Side-chain replacements in a nanobody directed at a pyridoxamine 5'-phosphate oxidase N-terminal domain-containing protein

The target protein had the sequence: MNKNLRKLIKEYLQEAKMMQLATSLDNMPWICNVWFAADSDLNIYWFSSTTRKHSKDILKNPNVAAAIVLPQSPKDTPRGIQLKGTAKVLDDQKDVDKAIAVYKYRIFPMETIEKFMKDPEFPHKFYKIKPSQIVLFDGVNFPEKWRQELNL

The starting binder, a 126-residue nanobody, had the sequence: DVQLVESGGGLVQAGGSLRLSCAASGFTGITVLWYWGRQAPGKGREWVSGILIIEGDTAYASSVKGRFTISRDNAKNTLYLQMNNLKPEDTALYYCVKYDLPSGSGSSGGGAREYWGQGTQVTVSS

Modelled complex:
Amino acid sequence: MNKNLRKLIKEYLQEAKMMQLATSLDNMPWICNVWFAADSDLNIYWFSSTTRKHSKDILKNPNVAAAIVLPQSPKDTPRGIQLKGTAKVLDDQKDVDKAIAVYKYRIFPMETIEKFMKDPEFPHKFYKIKPSQIVLFDGVNFPEKWRQELNL
Amino acid sequence: DVQLVESGGGLVQAGGSLRLSCAASGFTGITVLWYWGRQAPGKGREWVSGILIIEGDTAYASSVKGRFTISRDNAKNTLYLQMNNLKPEDTALYYCVKYDLPSGSGSSGGGAREYWGQGTQVTVSS
């Protein structure tokens, strides 16, 4: 059961590229779009300037949520992901190397990643979500109960 | 047909200024990165400046920071490079590179695609 659900979640995360990331600080939510990549353990990585609101929020409150929805029309069977978990900035080189390996083929070429990481005023860093729960909506594979929960 | 066409190069004296343009046409994908590179005679290619399109963040090579400014005009689908206080070392063929994600649903093979312009020559005399 969980291996089949986990496989479907992994396939969706490989297909999708953009995530709506929710952060919060002092009971005030914020939402933004980020390009993401997922690893085989369903951890989620993205690349952002340390000066962005969502980057600053995470430093003080690591609790995050996200939605991932590929393009669809009203007549499509719903497909999508919602998740919650904890996020952190990656500073350890082993973590950074892993994030680069997962991310670099999806969105940006390696030289661009290097240039933005090394910018002296607005350095970019990798961030990671460790999900605690992922909800898959998949009416094709689960026509009788299309909302499926994976607790991690 | 997709096209990237650079313009605005030329001969200029040291200390002078030029503004390069890179006009894009025929693209259907979502641009994630647009950048300028250059290649001096007998040398390899050098990354000069780029914009992460959705985020709006910019970066510059250390050799041009403070002198060059990258910008774009969404309505004209054009990338610019304002080059001030030009030096003979800036002499090169300048080209733009556009990095697009495919726009269609079901593009399972869809890593970003890289598109190159042919370049515009900048020559800075002393």
């Amino acid at each position: 059961m969980n291996k089949n659900l986990r496989k479907l979640i992994k396939e969706y995360l490989q297909e999708a590229k953009m995530m709506q990331l929710a952060t919060s600080l002092d009971n005030m939510p914020w939402i933004c779009n980020v390009w993401f990549a997922a690893d085989s353990d369903l951890n989620i990585y993205w690349f952002s300037s340390t000066t962005r609101k969502h980057s600053k929020d995470i430093l003080k409150n690591p609790n995050v949520a996200a939605a991932i929805v590929l393009p669809q029309s009203p007549k499509d069977t719903p497909r999508g992901i919602q998740l919650k978990g904890t996020a952190k900035v990656l500073d350890d080189q082993k973590d950074v190397d892993k994030a680069i390996a997962v991310y670099k083929y999806r969105i940006f070429p390696m030289e661009t990643i290097e240039k933005f990481m090394k910018d002296p005023e607005f350095p970019h860093k990798f961030y990671k979500i460790k999900p605690s729960q992922i909800v898959l909506f998949d009416g094709v594979n689960f026509p009788e109960k299309w909302r499926q929960e994976l607790n991690l | 047909d997709v096209q990237l066409v650079e313009s605005g190069g030329g001969l200029v004296q040291a200390g002078g200024s030029l503004r390069l343009s890179c006009a894009a046409s025929g693209f259907t994908g979502i641009t994630v990165l647009w950048y300028w590179g250059r290649q001096a005679p007998g040398k390899g290619r050098e990354w000069v400046s780029g914009i992460l399109i959705i985020e709006g963040d910019t970066a510059y090579a250390s050799s041009v920071k403070g002198r060059f400014t990258i910008s774009r005009d969404n309505a004209k689908n054009t990338l610019y490079l304002q080059m001030n206080n030009l030096k003979p070392e800036d002499t090169a063929l300048y080209y733009c590179v556009k990095y697009d994600l495919p726009s269609g649903s079901g593009s399972s093979g869809g890593g970003a695609r890289e598109y190159w312009g042919q370049g515009t020559q900048v020559t800075v005399s002393s």

The site centered on a hydrophobic patch formed by target Trp35, Ile107, Phe108, Pro109 and Phe116, bordered by Lys17, Arg52, Asp119 and His124. All three binding loops of the nanobody (CDR1, CDR2 and CDR3) reached it, as did framework Trp47. Residues are numbered sequentially along each chain, not by an antibody scheme.

Each trial was compared with the baseline, the best design up to that point. All structures and outcomes came from computation, not from experiment.

In trial 1, glutamine in place of Gly110 in the binder's CDR3 had an essentially neutral influence on predicted binding. Both residues made a backbone hydrogen bond to target Lys17, an interaction that needs no particular side chain. Glycine was retained.

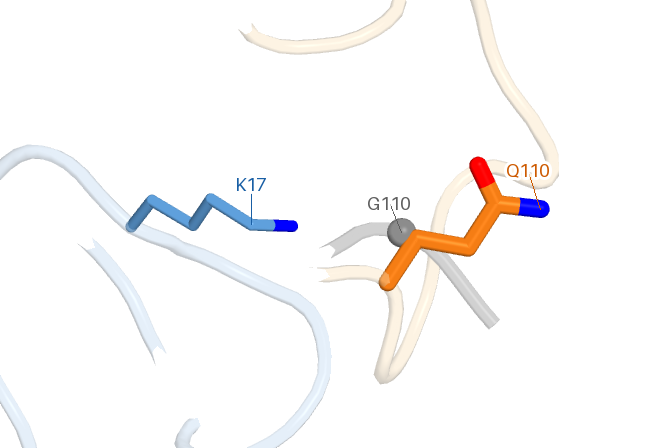
Glutamine in place of Gly110 near target Lys17, with the old side chain in gray, the new one in orange and target residues in blue. In every panel, a dashed line is a polar contact in that particular model; the description keeps to bonds found in a majority of the models.

In trial 2, lysine in place of Ala59 in CDR2 severely compromised the predicted affinity. Alanine had rested against target Phe116, whereas the variant could not be placed reliably on the target. A long, charged side chain probably fitted poorly where a methyl group had met an aromatic ring.

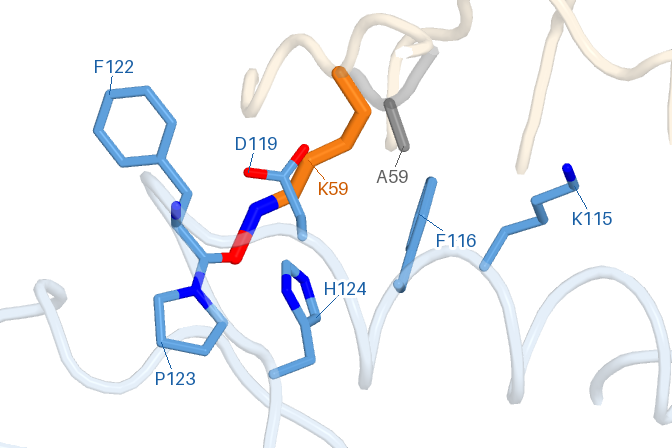
Lysine in place of Ala59, with target Phe116, Asp119, Phe122 and His124.

Trial 3 put tyrosine in place of Gly50 in CDR2, and computed affinity fell sharply. Glycine had only grazed target Phe116, and the variant had no dependable binding orientation. There may have been too little room for a ring.

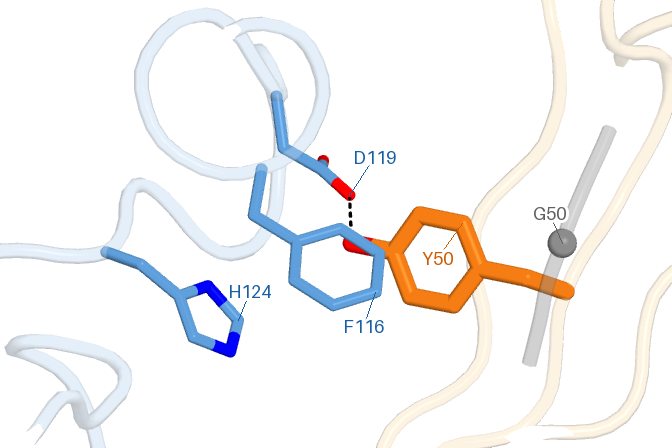
Tyrosine in place of Gly50, with target Phe116, Asp119 and His124.

With serine in place of Asp57, aspartate in place of Thr58, leucine in place of Tyr99 and serine in place of Gly110, the binder of trial 4 was predicted to grip the target far worse. Asp57 had formed a salt bridge with target Arg52 and a hydrogen bond with His124, while Tyr99 had covered target Ile107, Phe108 and Pro109. Losing either set could have been costly, but no reliable complex emerged to show what remained.

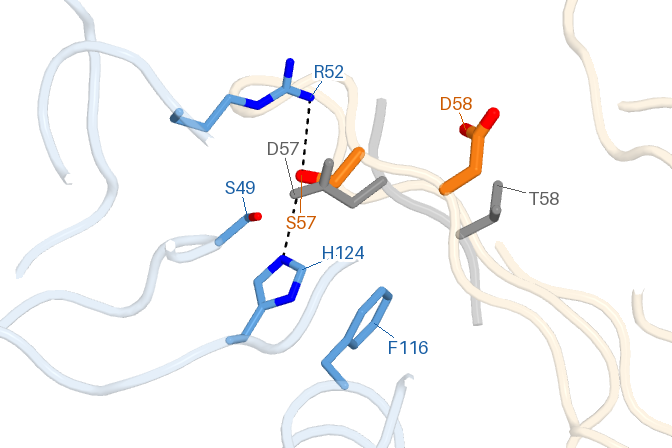
Serine in place of Asp57 and aspartate in place of Thr58, with target Arg52, Phe116 and His124.

The variant of trial 5, with tyrosine in place of both Leu52 and Leu101, serine in place of Gly56 and isoleucine in place of Thr58, was expected to bind much more weakly than the baseline. Leu52 had lain against target Phe108 and Phe116, and Leu101 against target Lys17 and Trp35. The larger tyrosines may have crowded these surfaces, although the variant's position was too uncertain to tell.

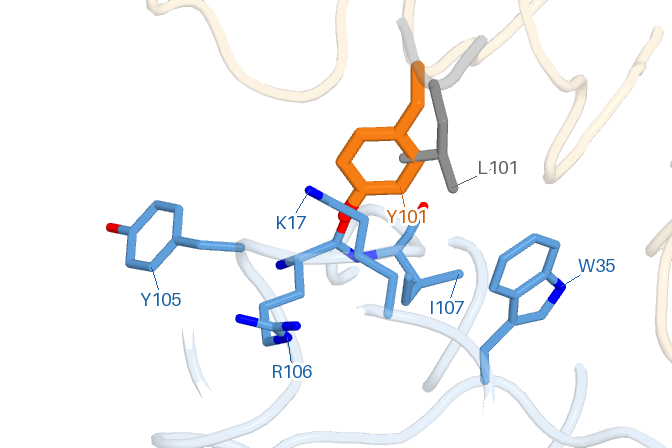
Tyrosine in place of Leu101, overlaid on the baseline complex near target Lys17, Trp35 and Ile107.

In trial 6, the sequence containing phenylalanine in place of Val32 bound far more loosely in the model. This CDR1 valine had nestled among target Trp35, Ile107 and Phe108, and the variant found no convincing fit. Both residues are hydrophobic, so size or shape was the likely difficulty.

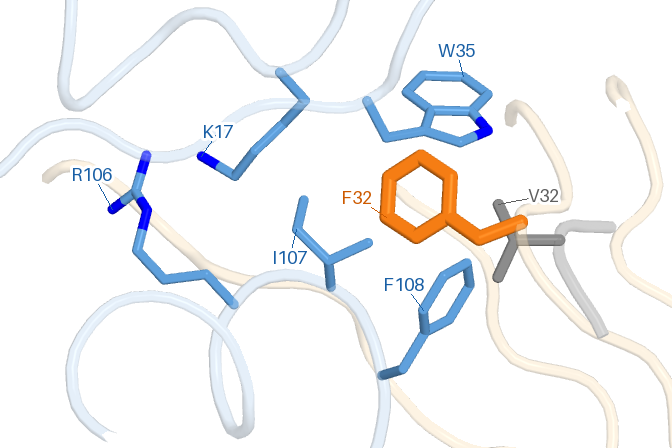
Phenylalanine in place of Val32, with target Trp35, Ile107 and Phe108.

In trial 7, glutamine in place of Ser107 in CDR3 had little influence on predicted binding. Serine had made no lasting contact, and glutamine merely brushed target Glu15, apparently too lightly to matter. The replacement was not kept.

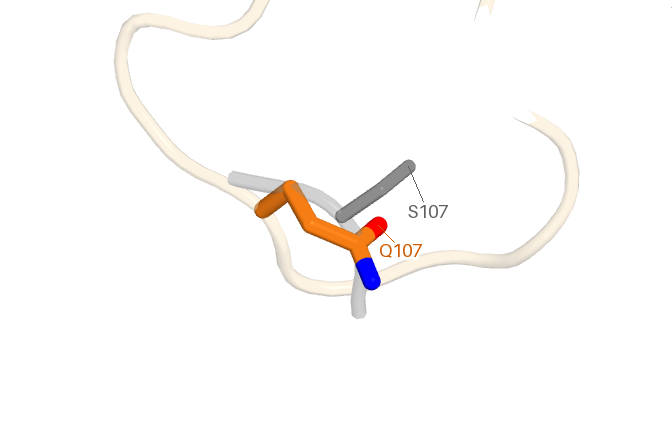
Glutamine in place of Ser107, with no target residue near enough to be drawn.

In trial 8, aspartate in place of Glu55, histidine in place of Tyr99, leucine in place of Ser107 and phenylalanine in place of Ala112 greatly compromised the predicted affinity. No trustworthy arrangement of the two proteins resulted. Histidine may have weakened the packing supplied by Tyr99, or phenylalanine may have crowded target Tyr105, Arg106 and Ile107, which Ala112 had just reached.

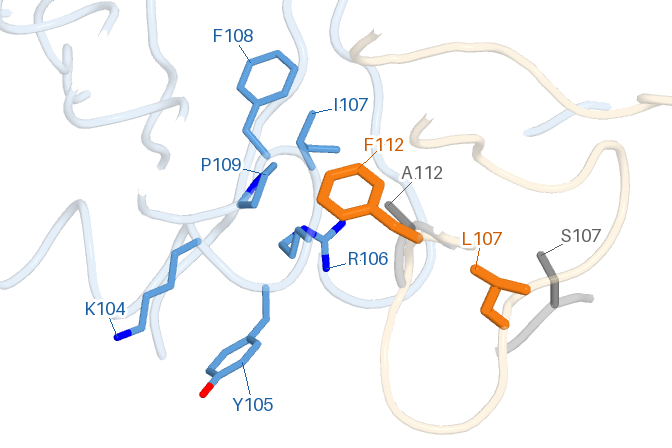
Leucine in place of Ser107 and phenylalanine in place of Ala112, overlaid on the baseline complex near target Tyr105, Arg106 and Ile107.

Trial 9 put proline in place of Leu52, phenylalanine in place of Ile54 and isoleucine in place of both Thr58 and Arg113, and computed affinity dropped steeply. Leu52 and Ile54 had contacted the target's aromatic patch, but the new contacts could not be established. Proline might have distorted CDR2, though no replacement could be singled out. The starting design remained the baseline.

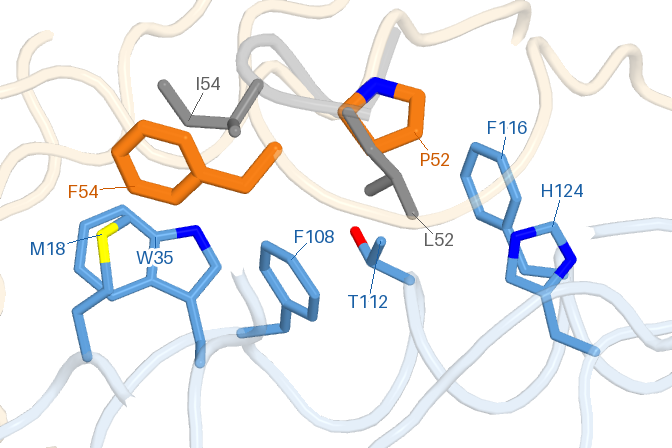
Phenylalanine in place of Ile54 and proline in place of Leu52, overlaid on the baseline complex near target Trp35, Phe108 and Phe116.

With proline in place of Val32, serine in place of Gly109, asparagine in place of Gly111 and leucine in place of Arg113, the binder of trial 10 was predicted to grip the target better. Pro32 preserved the contacts with target Trp35, Ile107 and Phe108. Asn111 packed against target Tyr105 and Arg106, which glycine had only skimmed, while binder positions 109 and 113 still made no persistent contact. The added packing was a plausible cause, but was not tested alone. All four replacements entered the new baseline.

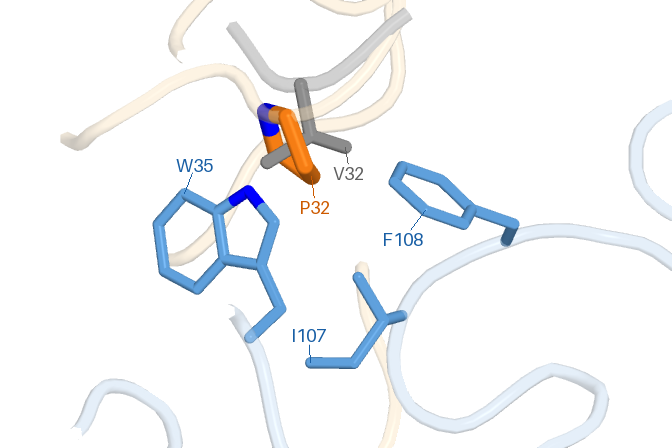
Proline in place of Val32, with target Trp35, Ile107 and Phe108.

The variant of trial 11, with arginine in place of Ile30, glutamine in place of both Leu33 and Tyr35 and methionine in place of Leu101, was expected to bind far more weakly than this baseline. Ile30 and Leu101 had met target Trp35, and Leu33 had met target Phe108, Pro109 and Thr112. The variant lacked a well-defined binding mode, perhaps because charged and polar groups were poor partners for this largely nonpolar surface.

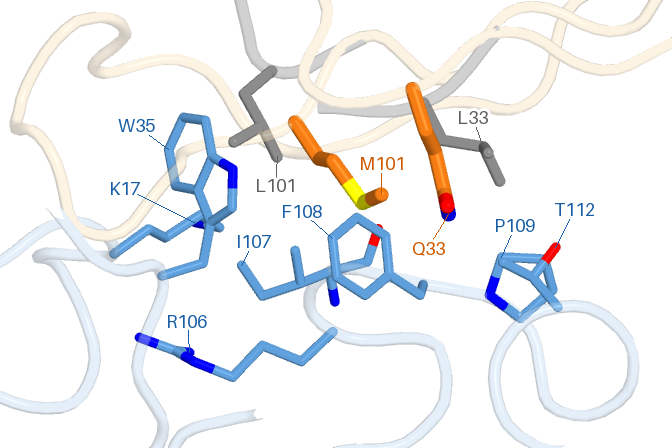
Glutamine in place of Leu33 and methionine in place of Leu101, overlaid on the baseline complex near target Trp35, Phe108 and Pro109.

In trial 12, the sequence containing phenylalanine in place of Ile54, aspartate in place of Glu55, glutamate in place of Asp57 and threonine in place of Gly110 was modeled as binding much more loosely. Ile54 had contacted target Met18 and Trp35, but Phe54 met Asn33 instead. Glu57 kept the hydrogen bond to target His124 but lost the salt bridge to Arg52, which passed to binder Asp55. Preserving the loop's charge was evidently not enough, and the variant was set aside.

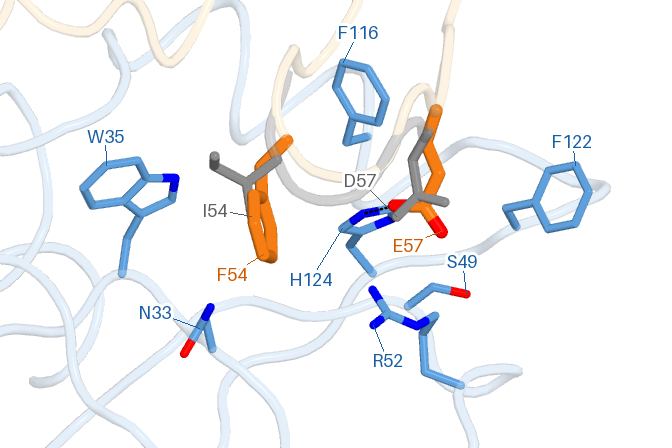
Glutamate in place of Asp57 and phenylalanine in place of Ile54, with target Asn33, Trp35, Arg52 and His124.

In trial 13, leucine in place of Ile54 in CDR2 favored predicted binding. Leucine retained the contacts with target Met18 and Trp35 and added Asn33, while binder Leu52 gained packing against target His124. Leucine and isoleucine are isomers, so moving the branch farther from the backbone probably improved the fit without adding bulk. This variant became the baseline.

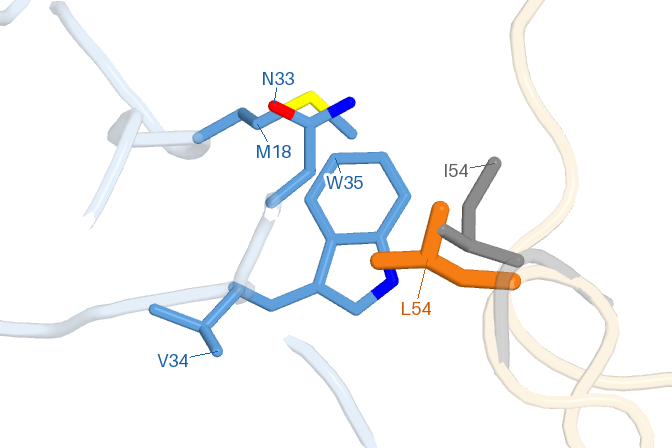
Leucine in place of Ile54, with target Met18, Asn33, Val34 and Trp35.

In trial 14, isoleucine in place of Pro32 roughly conserved the predicted affinity. Both residues lay against target Trp35, Ile107 and Phe108, suggesting that a compact nonpolar side chain mattered more here than proline's rigid ring. Proline was retained.

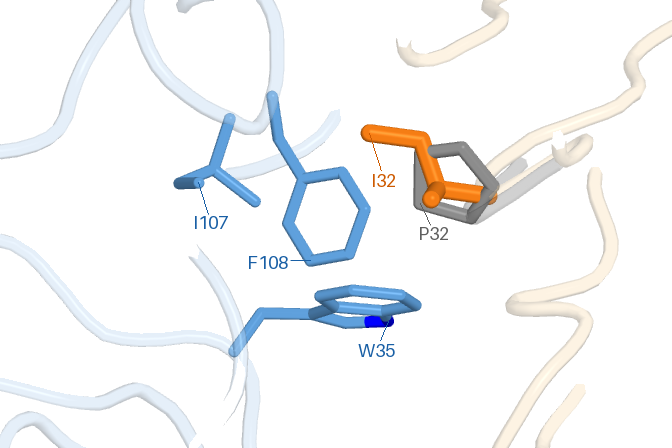
Isoleucine in place of Pro32, with target Trp35, Ile107 and Phe108.

Trial 15 put leucine in place of Pro32, valine in place of Gly56, asparagine in place of Asp57 and methionine in place of Thr58, and computed affinity fell greatly. Leu32 kept the same partners. Asn57 hydrogen-bonded to target Arg52 and His124 but, being neutral, could not form the salt bridge. Binder Leu52 also lost its packing against His124, and binder Ala112 lost a backbone hydrogen bond with target Tyr105. The missing charge was therefore only one of several possible causes.

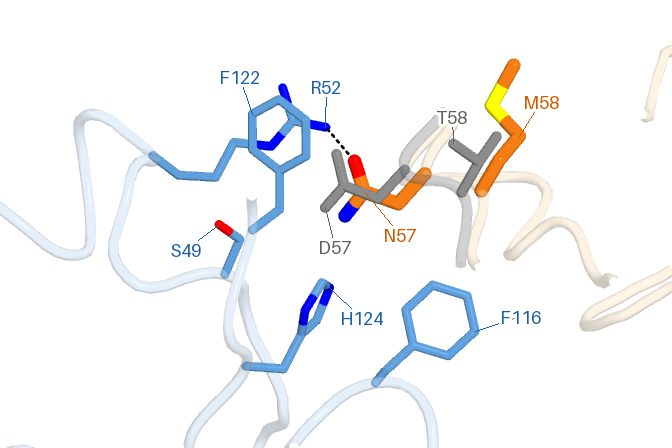
Asparagine in place of Asp57 and methionine in place of Thr58, with target Arg52, Phe116, Phe122 and His124.

The best design was that of trial 13, which carried Pro32, Leu54, Ser109, Asn111 and Leu113 and was predicted to bind far better than the starting nanobody. Its sequence was: DVQLVESGGGLVQAGGSLRLSCAASGFTGITPLWYWGRQAPGKGREWVSGILILEGDTAYASSVKGRFTISRDNAKNTLYLQMNNLKPEDTALYYCVKYDLPSGSGSSSGNALEYWGQGTQVTVSS

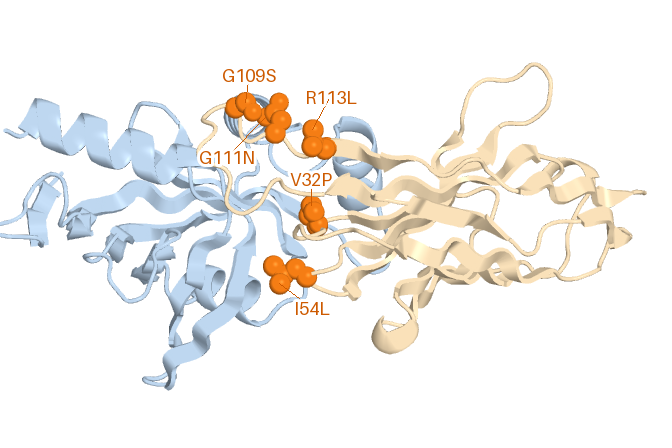
The final complex, with the target in pale blue, the binder in pale orange and the side chains that differ from the start as orange spheres.

Overall, the predictions favored nonpolar side chains of moderate size against the target's aromatic patch. Binder Ile30, Leu54, Leu101 and a compact residue at position 32, such as proline or isoleucine, surrounded target Trp35. Binder Leu33, Trp47, Leu52, Ala59 and Tyr99 covered the surface formed by target Phe108, Pro109 and Phe116.

At the rim, the favored design used Asp57 to engage target Arg52 and His124. Every variant lacking this aspartate fared much worse, although each carried other replacements too. In CDR3, Asn111 packed against target Tyr105, Gly110 made a backbone hydrogen bond to target Lys17, and Ala112 paired with the backbone of target Tyr105 and Arg106.

The predictions most clearly disfavored phenylalanine at binder position 32, tyrosine at 50 and lysine at 59, all places where a smaller residue served better. Less directly, they argued against aromatic rings at positions 52 and 54, and against charged or polar residues at 30 and 33.